The starting design was an antibody Fv directed at a bacterial HMA domain-containing protein.

Target: MTKIAVPDMMCENCVKRITNALTEADLKFSVSLEEKTVTIDGCENCVKTAVSELEDLGFTPEIP

Starting design: VH: QVQLKESGPGLVAPSQSLSITCTVSGFSLTNNQINWVRQPPEKGLEWLGMIDGDDGTVYNSALKSRLSITKDNSKSQVFLKMNSLQTDDTARYYCAMFQLKPFTAYWGQGTLVTVSA VL: NIMMTQSPSSLAVSAGEKVTMSCKSSQSLLYKPLQRNFLAWYQQKPGQSPKLLIYWASNRASGVPDRFTGSGSGTDFTLTINSVQTEDLAVYYCHQFWRGHTFGGGTKLEIK

Predicted structure:
Amino acid sequence: MTKIAVPDMMCENCVKRITNALTEADLKFSVSLEEKTVTIDGCENCVKTAVSELEDLGFTPEIP
Amino acid sequence: QVQLKESGPGLVAPSQSLSITCTVSGFSLTNNQINWVRQPPEKGLEWLGMIDGDDGTVYNSALKSRLSITKDNSKSQVFLKMNSLQTDDTARYYCAMFQLKPFTAYWGQGTLVTVSA
Amino acid sequence: NIMMTQSPSSLAVSAGEKVTMSCKSSQSLLYKPLQRNFLAWYQQKPGQSPKLLIYWASNRASGVPDRFTGSGSGTDFTLTINSVQTEDLAVYYCHQFWRGHTFGGGTKLEIK
Repeated sequence: MTKIAVPDMMCENCVKRITNALTEADLKFSVSLEEKTVTIDGCENCVKTAVSELEDLGFTPEIP
Repeated sequence: QVQLKESGPGLVAPSQSLSITCTVSGFSLTNNQINWVRQPPEKGLEWLGMIDGDDGTVYNSALKSRLSITKDNSKSQVFLKMNSLQTDDTARYYCAMFQLKPFTAYWGQGTLVTVSA
Repeated sequence: NIMMTQSPSSLAVSAGEKVTMSCKSSQSLLYKPLQRNFLAWYQQKPGQSPKLLIYWASNRASGVPDRFTGSGSGTDFTLTINSVQTEDLAVYYCHQFWRGHTFGGGTKLEIK
């Protein structure tokens, strides 16, 4: 399980956008608006895919 | 390079609706969020709401029932509508973009709206 | 909703003096994964739009003189001006951007 920080996740609409994109990418994940995180269940390639999807949406993901 | 400019009616009668346009340049509305902020004369800044790249909106809960934010990406314009104006809605209305990376804030010059009979 | 409280509401000092002003949030703004506080400071000079001074609680924006220092974490934040200049006459606002946006009520700085 890898947590990705998404500091510009500021509202419920952000959660919906992320959820849709990661679902379409066939990833196993959870999104927490409270923690401003996306958690990926998977390998390094799954994490890289998630980061790419977040960047394509205009977010600035960081791995702590 | 990034610019925001507000255009509004100036004077509006009570109980009428306010419509303000924010025209942007130097960036795309499809990837950026635009915020509306107002400032009554000699008072502080009050955030009104925002619209994101996918037309998602968030409003200040105290004003939500009176506010509507929309946009036209092809014209690079964002629109604020506020219903049921009263004299205490007299303020300078700004549009602003807050970026996190690089961390930057862009503000328009604001447009004064006076609500008076 | 996150509430932001600034104090004092106004103050006046002579040029060259040190000024501090306080900003308090109703919720912690500290994002522990990145060790960042979702707090910014703005300067608004008379007749002008707000200008970003400080972001992530302590980072100076481009072009901001080093006499401006932001500090604090969690719920308590401070803006300090080490040696006030006459051009520092302004209202200073703190700004939370953790959930939506909220500005403090402002601190008006006057130069005697």

All structures and binding outcomes here were computed, not measured. Binder residues carry H: (heavy chain) or L: (light chain), target residues have no prefix, and numbering is sequential along each chain.

CDR-L1 lay across A5, P7 and K36, with L:Y31 hydrogen-bonded to the target backbone and L:R36 salt-bridged to E62. From CDR-L3, L:W98 also held K36. CDR-H3 rested against P7, D8 and T60, while CDR-H2 met C11 and the helical residues N13 and R17. This was the first working design, and replacements were carried forward only where stated.

## Trial 1: L:31 and L:34

The replacements were Y to F at position L:31 and L to F at position L:34. The tyrosine had bonded to the E35 and K36 backbone, and the leucine had touched A5, P7 and E62. Predicted binding was far weaker. L:F31 kept its packing but, lacking a hydroxyl, lost the bonds, a plausible cost. L:F34 traded P7 for P64.

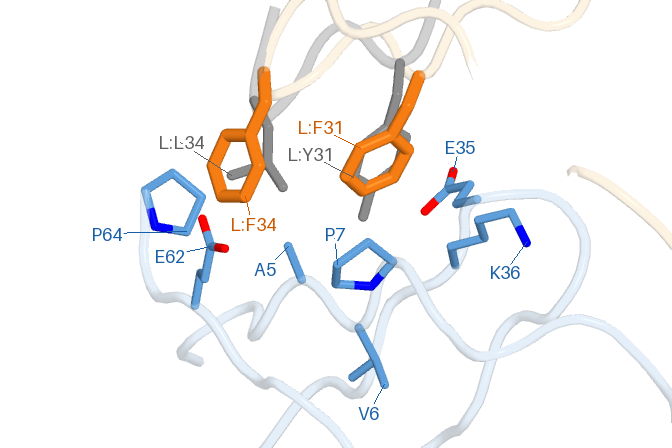
Y to F at L:31 and L to F at L:34, with old side chains gray, new ones orange, and target residues including A5, K36 and E62 blue. Only one of the repeated predictions is pictured each time, with dashes for its possible hydrogen bonds; only those that persist from model to model count as bonds in the text.

## Trial 2: H:52 and H:54

This trial made D to E at positions H:52 and H:54, which had respectively hydrogen-bonded to N13 and salt-bridged to R17. The variant outperformed the start in silico and became the working design. H:E52 engaged both N13 and R17, probably thanks to its longer reach. H:E54 lay against R17 and bonded to N13 through its own backbone.

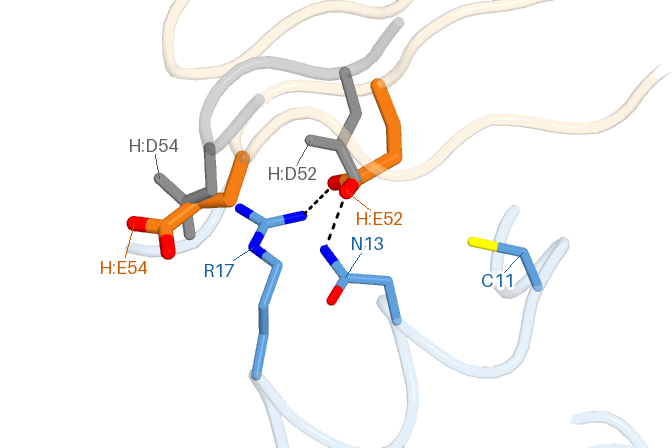
D to E at H:52 and H:54, beside C11, N13 and R17.

## Trial 3: H:54 and L:100

E to W at position H:54 came with G to V at position L:100. The glutamate had contacted N13 and R17, and the glycine had grazed M10. The pair underperformed in silico. H:W54 covered N13 and R17, but neither it nor H:E52 now bonded to N13, suggesting that bulk was a poor substitute for polar contacts. L:V100 found no lasting partner.

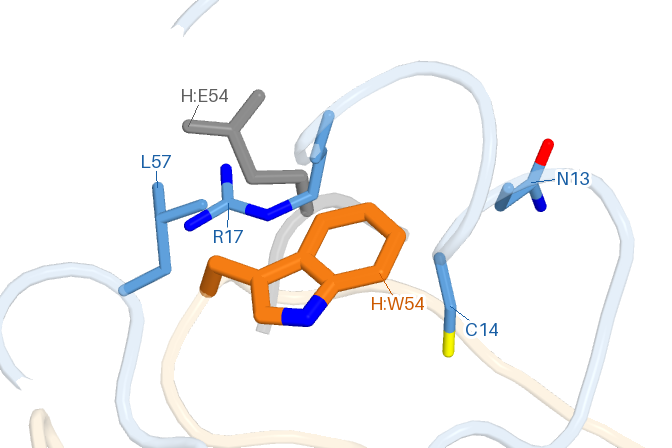
E to W at H:54, near N13 and R17.

## Trial 4: H:56 and L:31

G to L at position H:56, which had brushed N13, accompanied Y to V at position L:31, which had held A5, E35 and K36. Binding was predicted to be much weaker. H:L56 met N13, C14, R17 and F59, but the pose shifted and hydrogen bonds to N13 disappeared. L:V31 could not make the tyrosine's backbone bonds, so both chains may have lost anchoring.

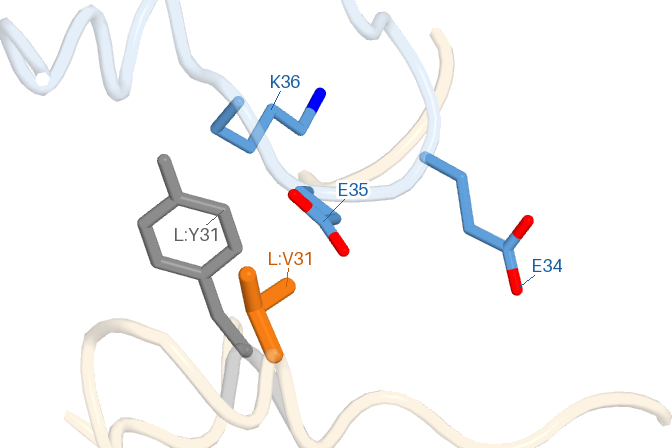
Y to V at L:31 near E34, E35 and K36, with the old binder overlaid on the new pose.

## Trial 5: H:31 and H:52

Next came N to R at position H:31, previously against G58, and E to D at position H:52, previously bonded to N13 and R17. Predicted binding was essentially unchanged. The shorter H:D52 scarcely reached its partners. New hydrogen bonds, from H:R31 to the E55 backbone and from the H:T57 backbone to N13, may have compensated.

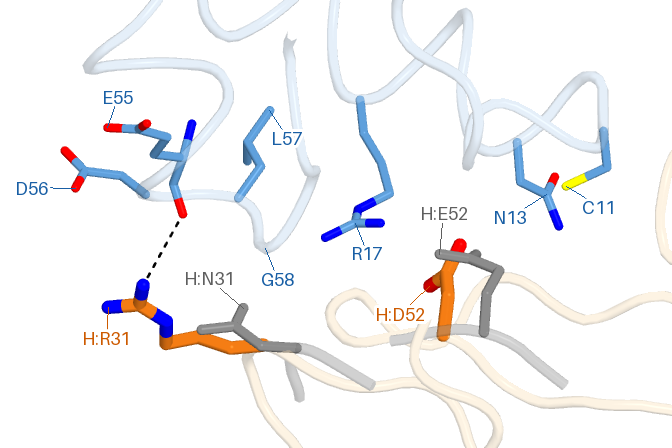
N to R at H:31 and E to D at H:52, with N13, R17, E55 and G58.

## Trial 6: H:52 and L:98

E to D at position H:52 was paired with W to F at position L:98. The glutamate had held N13 and R17, and the tryptophan K36. This variant underperformed the working design in silico. L:F98 preserved the packing and backbone bond at K36, whereas H:D52 again fell short of the helix, making it the likelier cause.

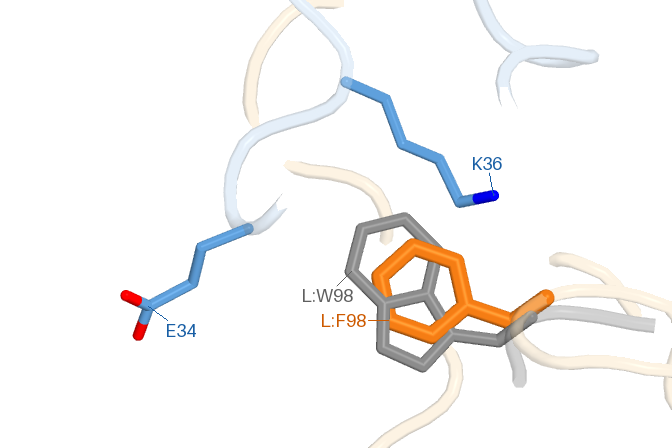
W to F at L:98, beside E34 and K36.

## Trial 7: L:34 and L:38

The replacements were L to V at position L:34, which had touched A5, E62 and P64, and F to W at position L:38, which had touched P7. Predicted binding fell sharply. The complex could not be modelled reliably, so no contacts were available to explain the drop.

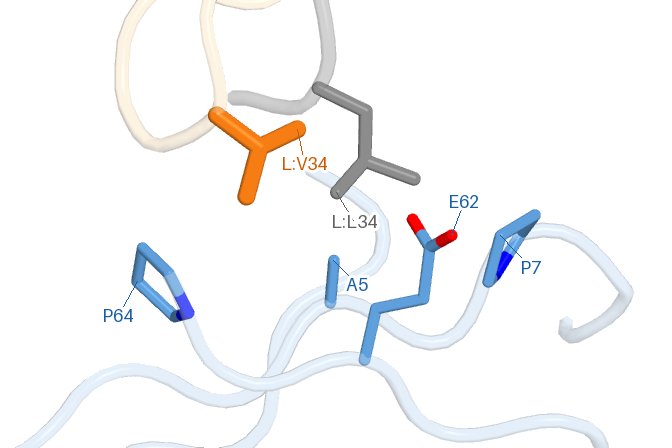
L to V at L:34, with A5, P7, E62 and P64.

## Trial 8: H:52 and L:38

E to Q at position H:52 joined F to M at position L:38. The glutamate had bonded to N13 and R17, and the phenylalanine had rested on P7. Predicted binding was stronger, and both replacements entered the working design. H:Q52 gave up the salt bridge but lay against G58 and F59, bonding to the G58 backbone and, through its own backbone, to R17. The flexible L:M38 reached both P7 and K36, while L:Y31 gained P7 and moved a backbone bond from E35 to V6. Either rearrangement could have helped.

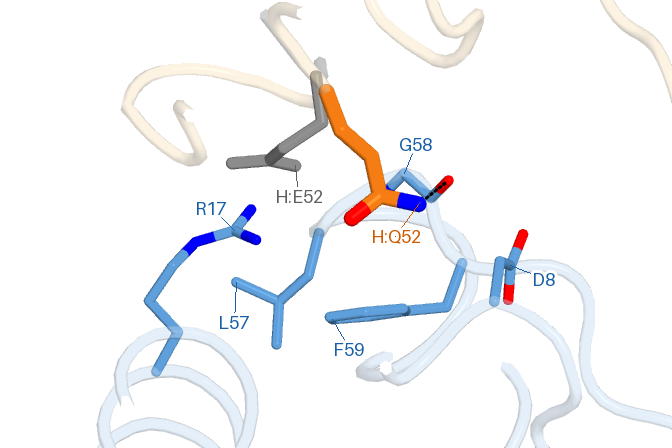
E to Q at H:52 near R17, G58 and F59, with the old binder overlaid on the new pose.

## Trial 9: H:100 and L:34

This trial combined L to Q at position H:100 with L to Y at position L:34. The former had covered P7, D8 and T60, and the latter A5, E62 and P64. It underperformed by a wide margin in silico. H:Q100 retained only D8, and the lost nonpolar packing may have outweighed a new hydrogen bond from L:Y34 to E62.

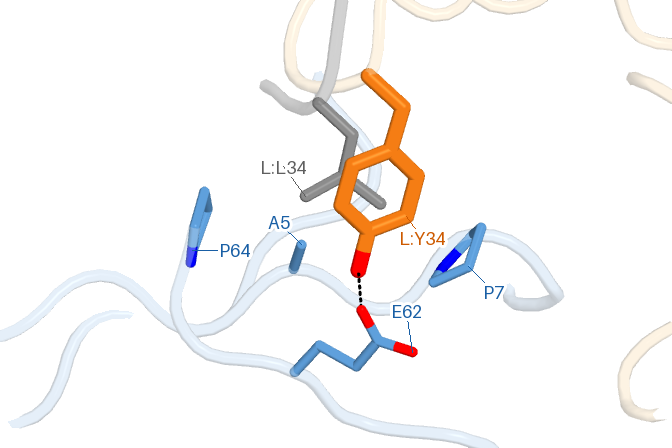
L to Y at L:34, among A5, P7, E62 and P64.

## Trial 10: H:100 and L:34

The same leucines, with the same partners, underwent L to P at positions H:100 and L:34. Much weaker predicted binding followed. H:P100 kept only T60, and L:P34 hardly reached E62. Proline probably offered too little reach and may also have constrained the loops.

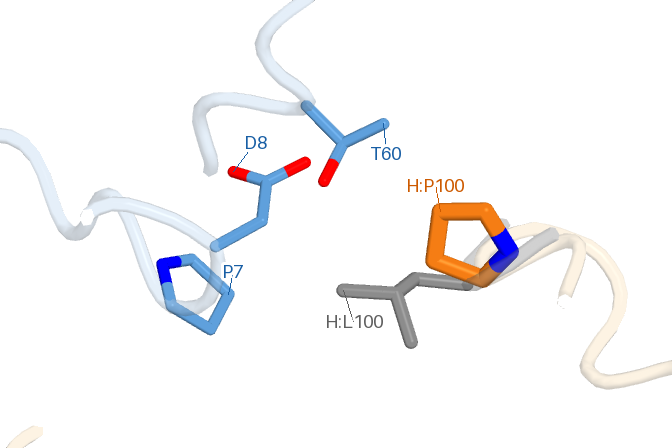
L to P at H:100, beside P7, D8 and T60.

## Trial 11: H:53 and L:97

G to V at position H:53 came with F to V at position L:97. The glycine had skimmed R17 and L57, and the phenylalanine P7, M10 and K36. In silico, the variant underperformed. Both valines stayed marginal, and L:M38 lost P7. The direct contacts explained little, though the phenylalanine may have supported its neighbours.

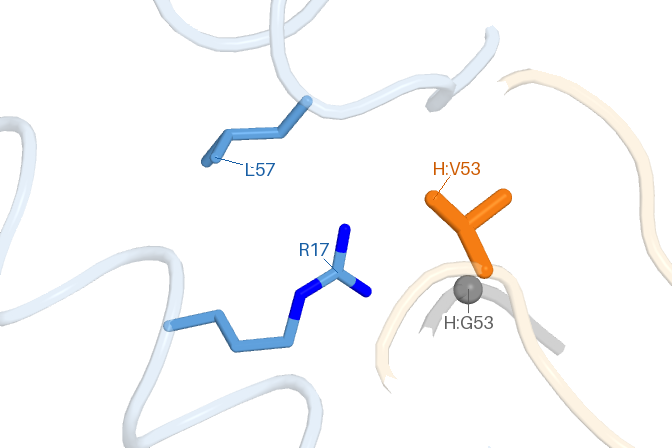
G to V at H:53 near R17 and L57, with the old binder overlaid on the new pose.

## Trial 12: H:101 and L:31

K to N at position H:101, which had leaned on T60, accompanied Y to F at position L:31, which had bonded to the V6 and K36 backbone. Predicted binding weakened. L:F31 still covered A5, P7 and K36 but made no hydrogen bonds, again suggesting a role for the hydroxyl. H:N101 also nearly lost T60, which may have contributed.

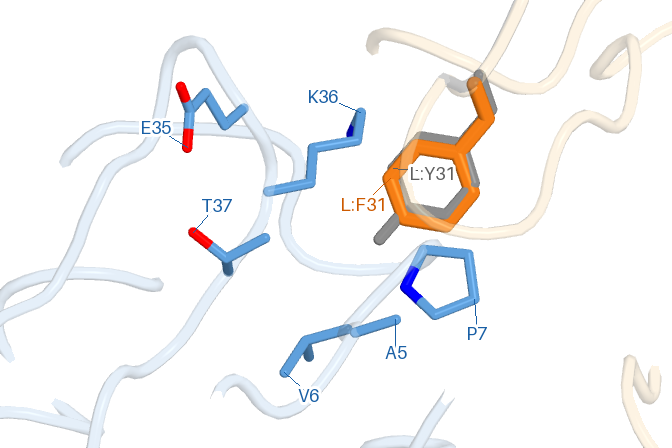
Y to F at L:31, with A5, V6, P7 and K36.

## Trial 13: L:31 and L:100

The replacements were Y to D at position L:31 and G to R at position L:100. The tyrosine had engaged A5, V6, P7 and K36, while the glycine had only brushed M10. The variant greatly underperformed in silico. No dependable pose emerged, leaving it a guess that the new charges suited these partly nonpolar surroundings poorly.

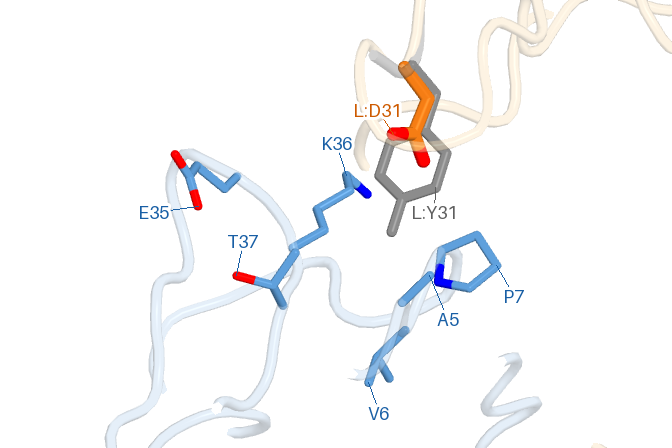
Y to D at L:31 near V6, P7 and K36, with the variant overlaid on the earlier design's pose.

## Trial 14: H:33 and H:52

Q to K at position H:33, which had grazed D8, joined Q to E at position H:52, which had contacted R17, G58 and F59. The pair outperformed the working design in silico and was carried forward. H:K33 bonded to the D8 backbone. H:E52 regained its N13 bond and R17 salt bridge and added a bond to the C14 backbone. H:N31 and H:G53 also gained hydrogen bonds, so a broader polar network was the likely benefit.

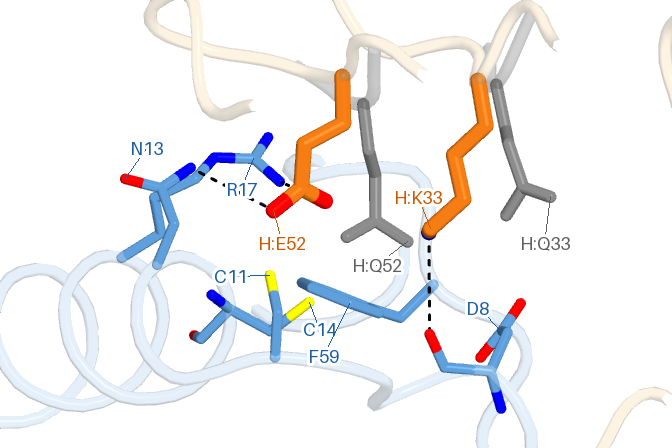
Q to K at H:33 and Q to E at H:52 near D8, N13, C14 and R17, with the old binder overlaid on the new pose.

## Trial 15: H:31 and L:31

N to G at position H:31 was combined with Y to A at position L:31. The asparagine had engaged R17, D56 and L57, and the tyrosine A5, V6, P7 and K36. Binding was far weaker in the prediction. H:G31 only skimmed the target, L:A31 had no stable contact, and CDR-H2 lost bonds to N13 and C14. Trimming these side chains probably loosened both sides of the interface.

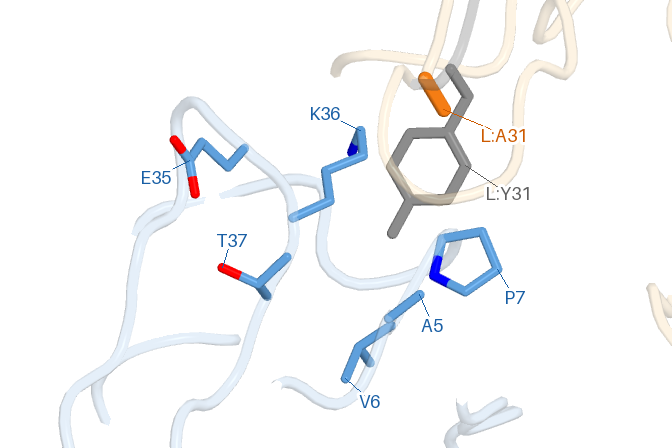
Y to A at L:31, with A5, V6, P7 and K36.

## Trial 16: H:32 and H:104

N to H at position H:32 came with T to S at position H:104. Neither original residue had consistently touched the target. Predicted binding stayed about level, and the working design was retained. The new residues made no lasting contact either, which probably explained the tolerance.

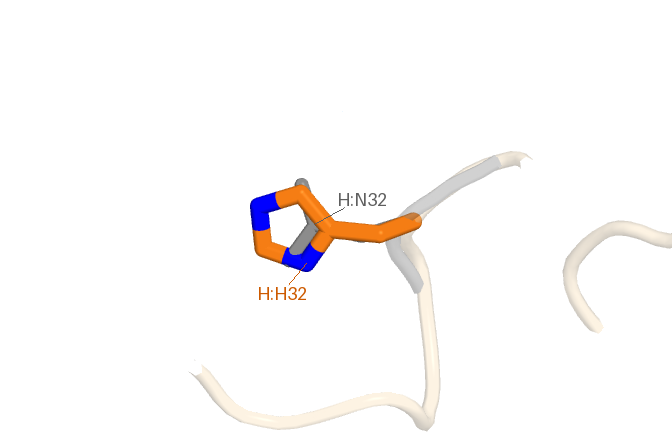
N to H at H:32, with no target residue near enough to draw.

## The final design and what the target favored

The best design came from trial 14 and far outperformed the start in silico. It carried Q to K at position H:33, D to E at positions H:52 and H:54, and F to M at position L:38.

Final design: VH: QVQLKESGPGLVAPSQSLSITCTVSGFSLTNNKINWVRQPPEKGLEWLGMIEGEDGTVYNSALKSRLSITKDNSKSQVFLKMNSLQTDDTARYYCAMFQLKPFTAYWGQGTLVTVSA VL: NIMMTQSPSSLAVSAGEKVTMSCKSSQSLLYKPLQRNMLAWYQQKPGQSPKLLIYWASNRASGVPDRFTGSGSGTDFTLTINSVQTEDLAVYYCHQFWRGHTFGGGTKLEIK

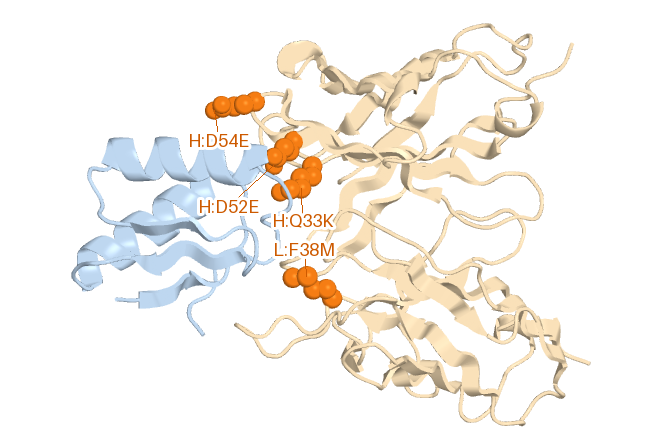
The final complex, with the target pale blue, the binder pale orange and side chains differing from the start as orange spheres.

Replacements always came in pairs, so preferences at single positions remain inferences. Around A5, P7 and K36, the predictions favored tyrosine at L:31, whose ring packed while its hydroxyl bonded to the target backbone. They also favored medium-sized nonpolar side chains nearby: leucine at L:34 and H:100, and methionine at L:38. L:R36 paired with E62, L:W98 held K36, and H:K101 reached T60.

Around N13 and R17, the predictions favored polar groups with enough reach. Glutamate at H:52 served best alongside H:K33 and H:N31, although glutamine also found a useful arrangement, and H:E54 rested against R17.

The changes to avoid, judging by weaker predicted binding, were replacing L:Y31 (even with phenylalanine), exchanging either leucine, and adding bulk at H:53, H:54, H:56 or L:100.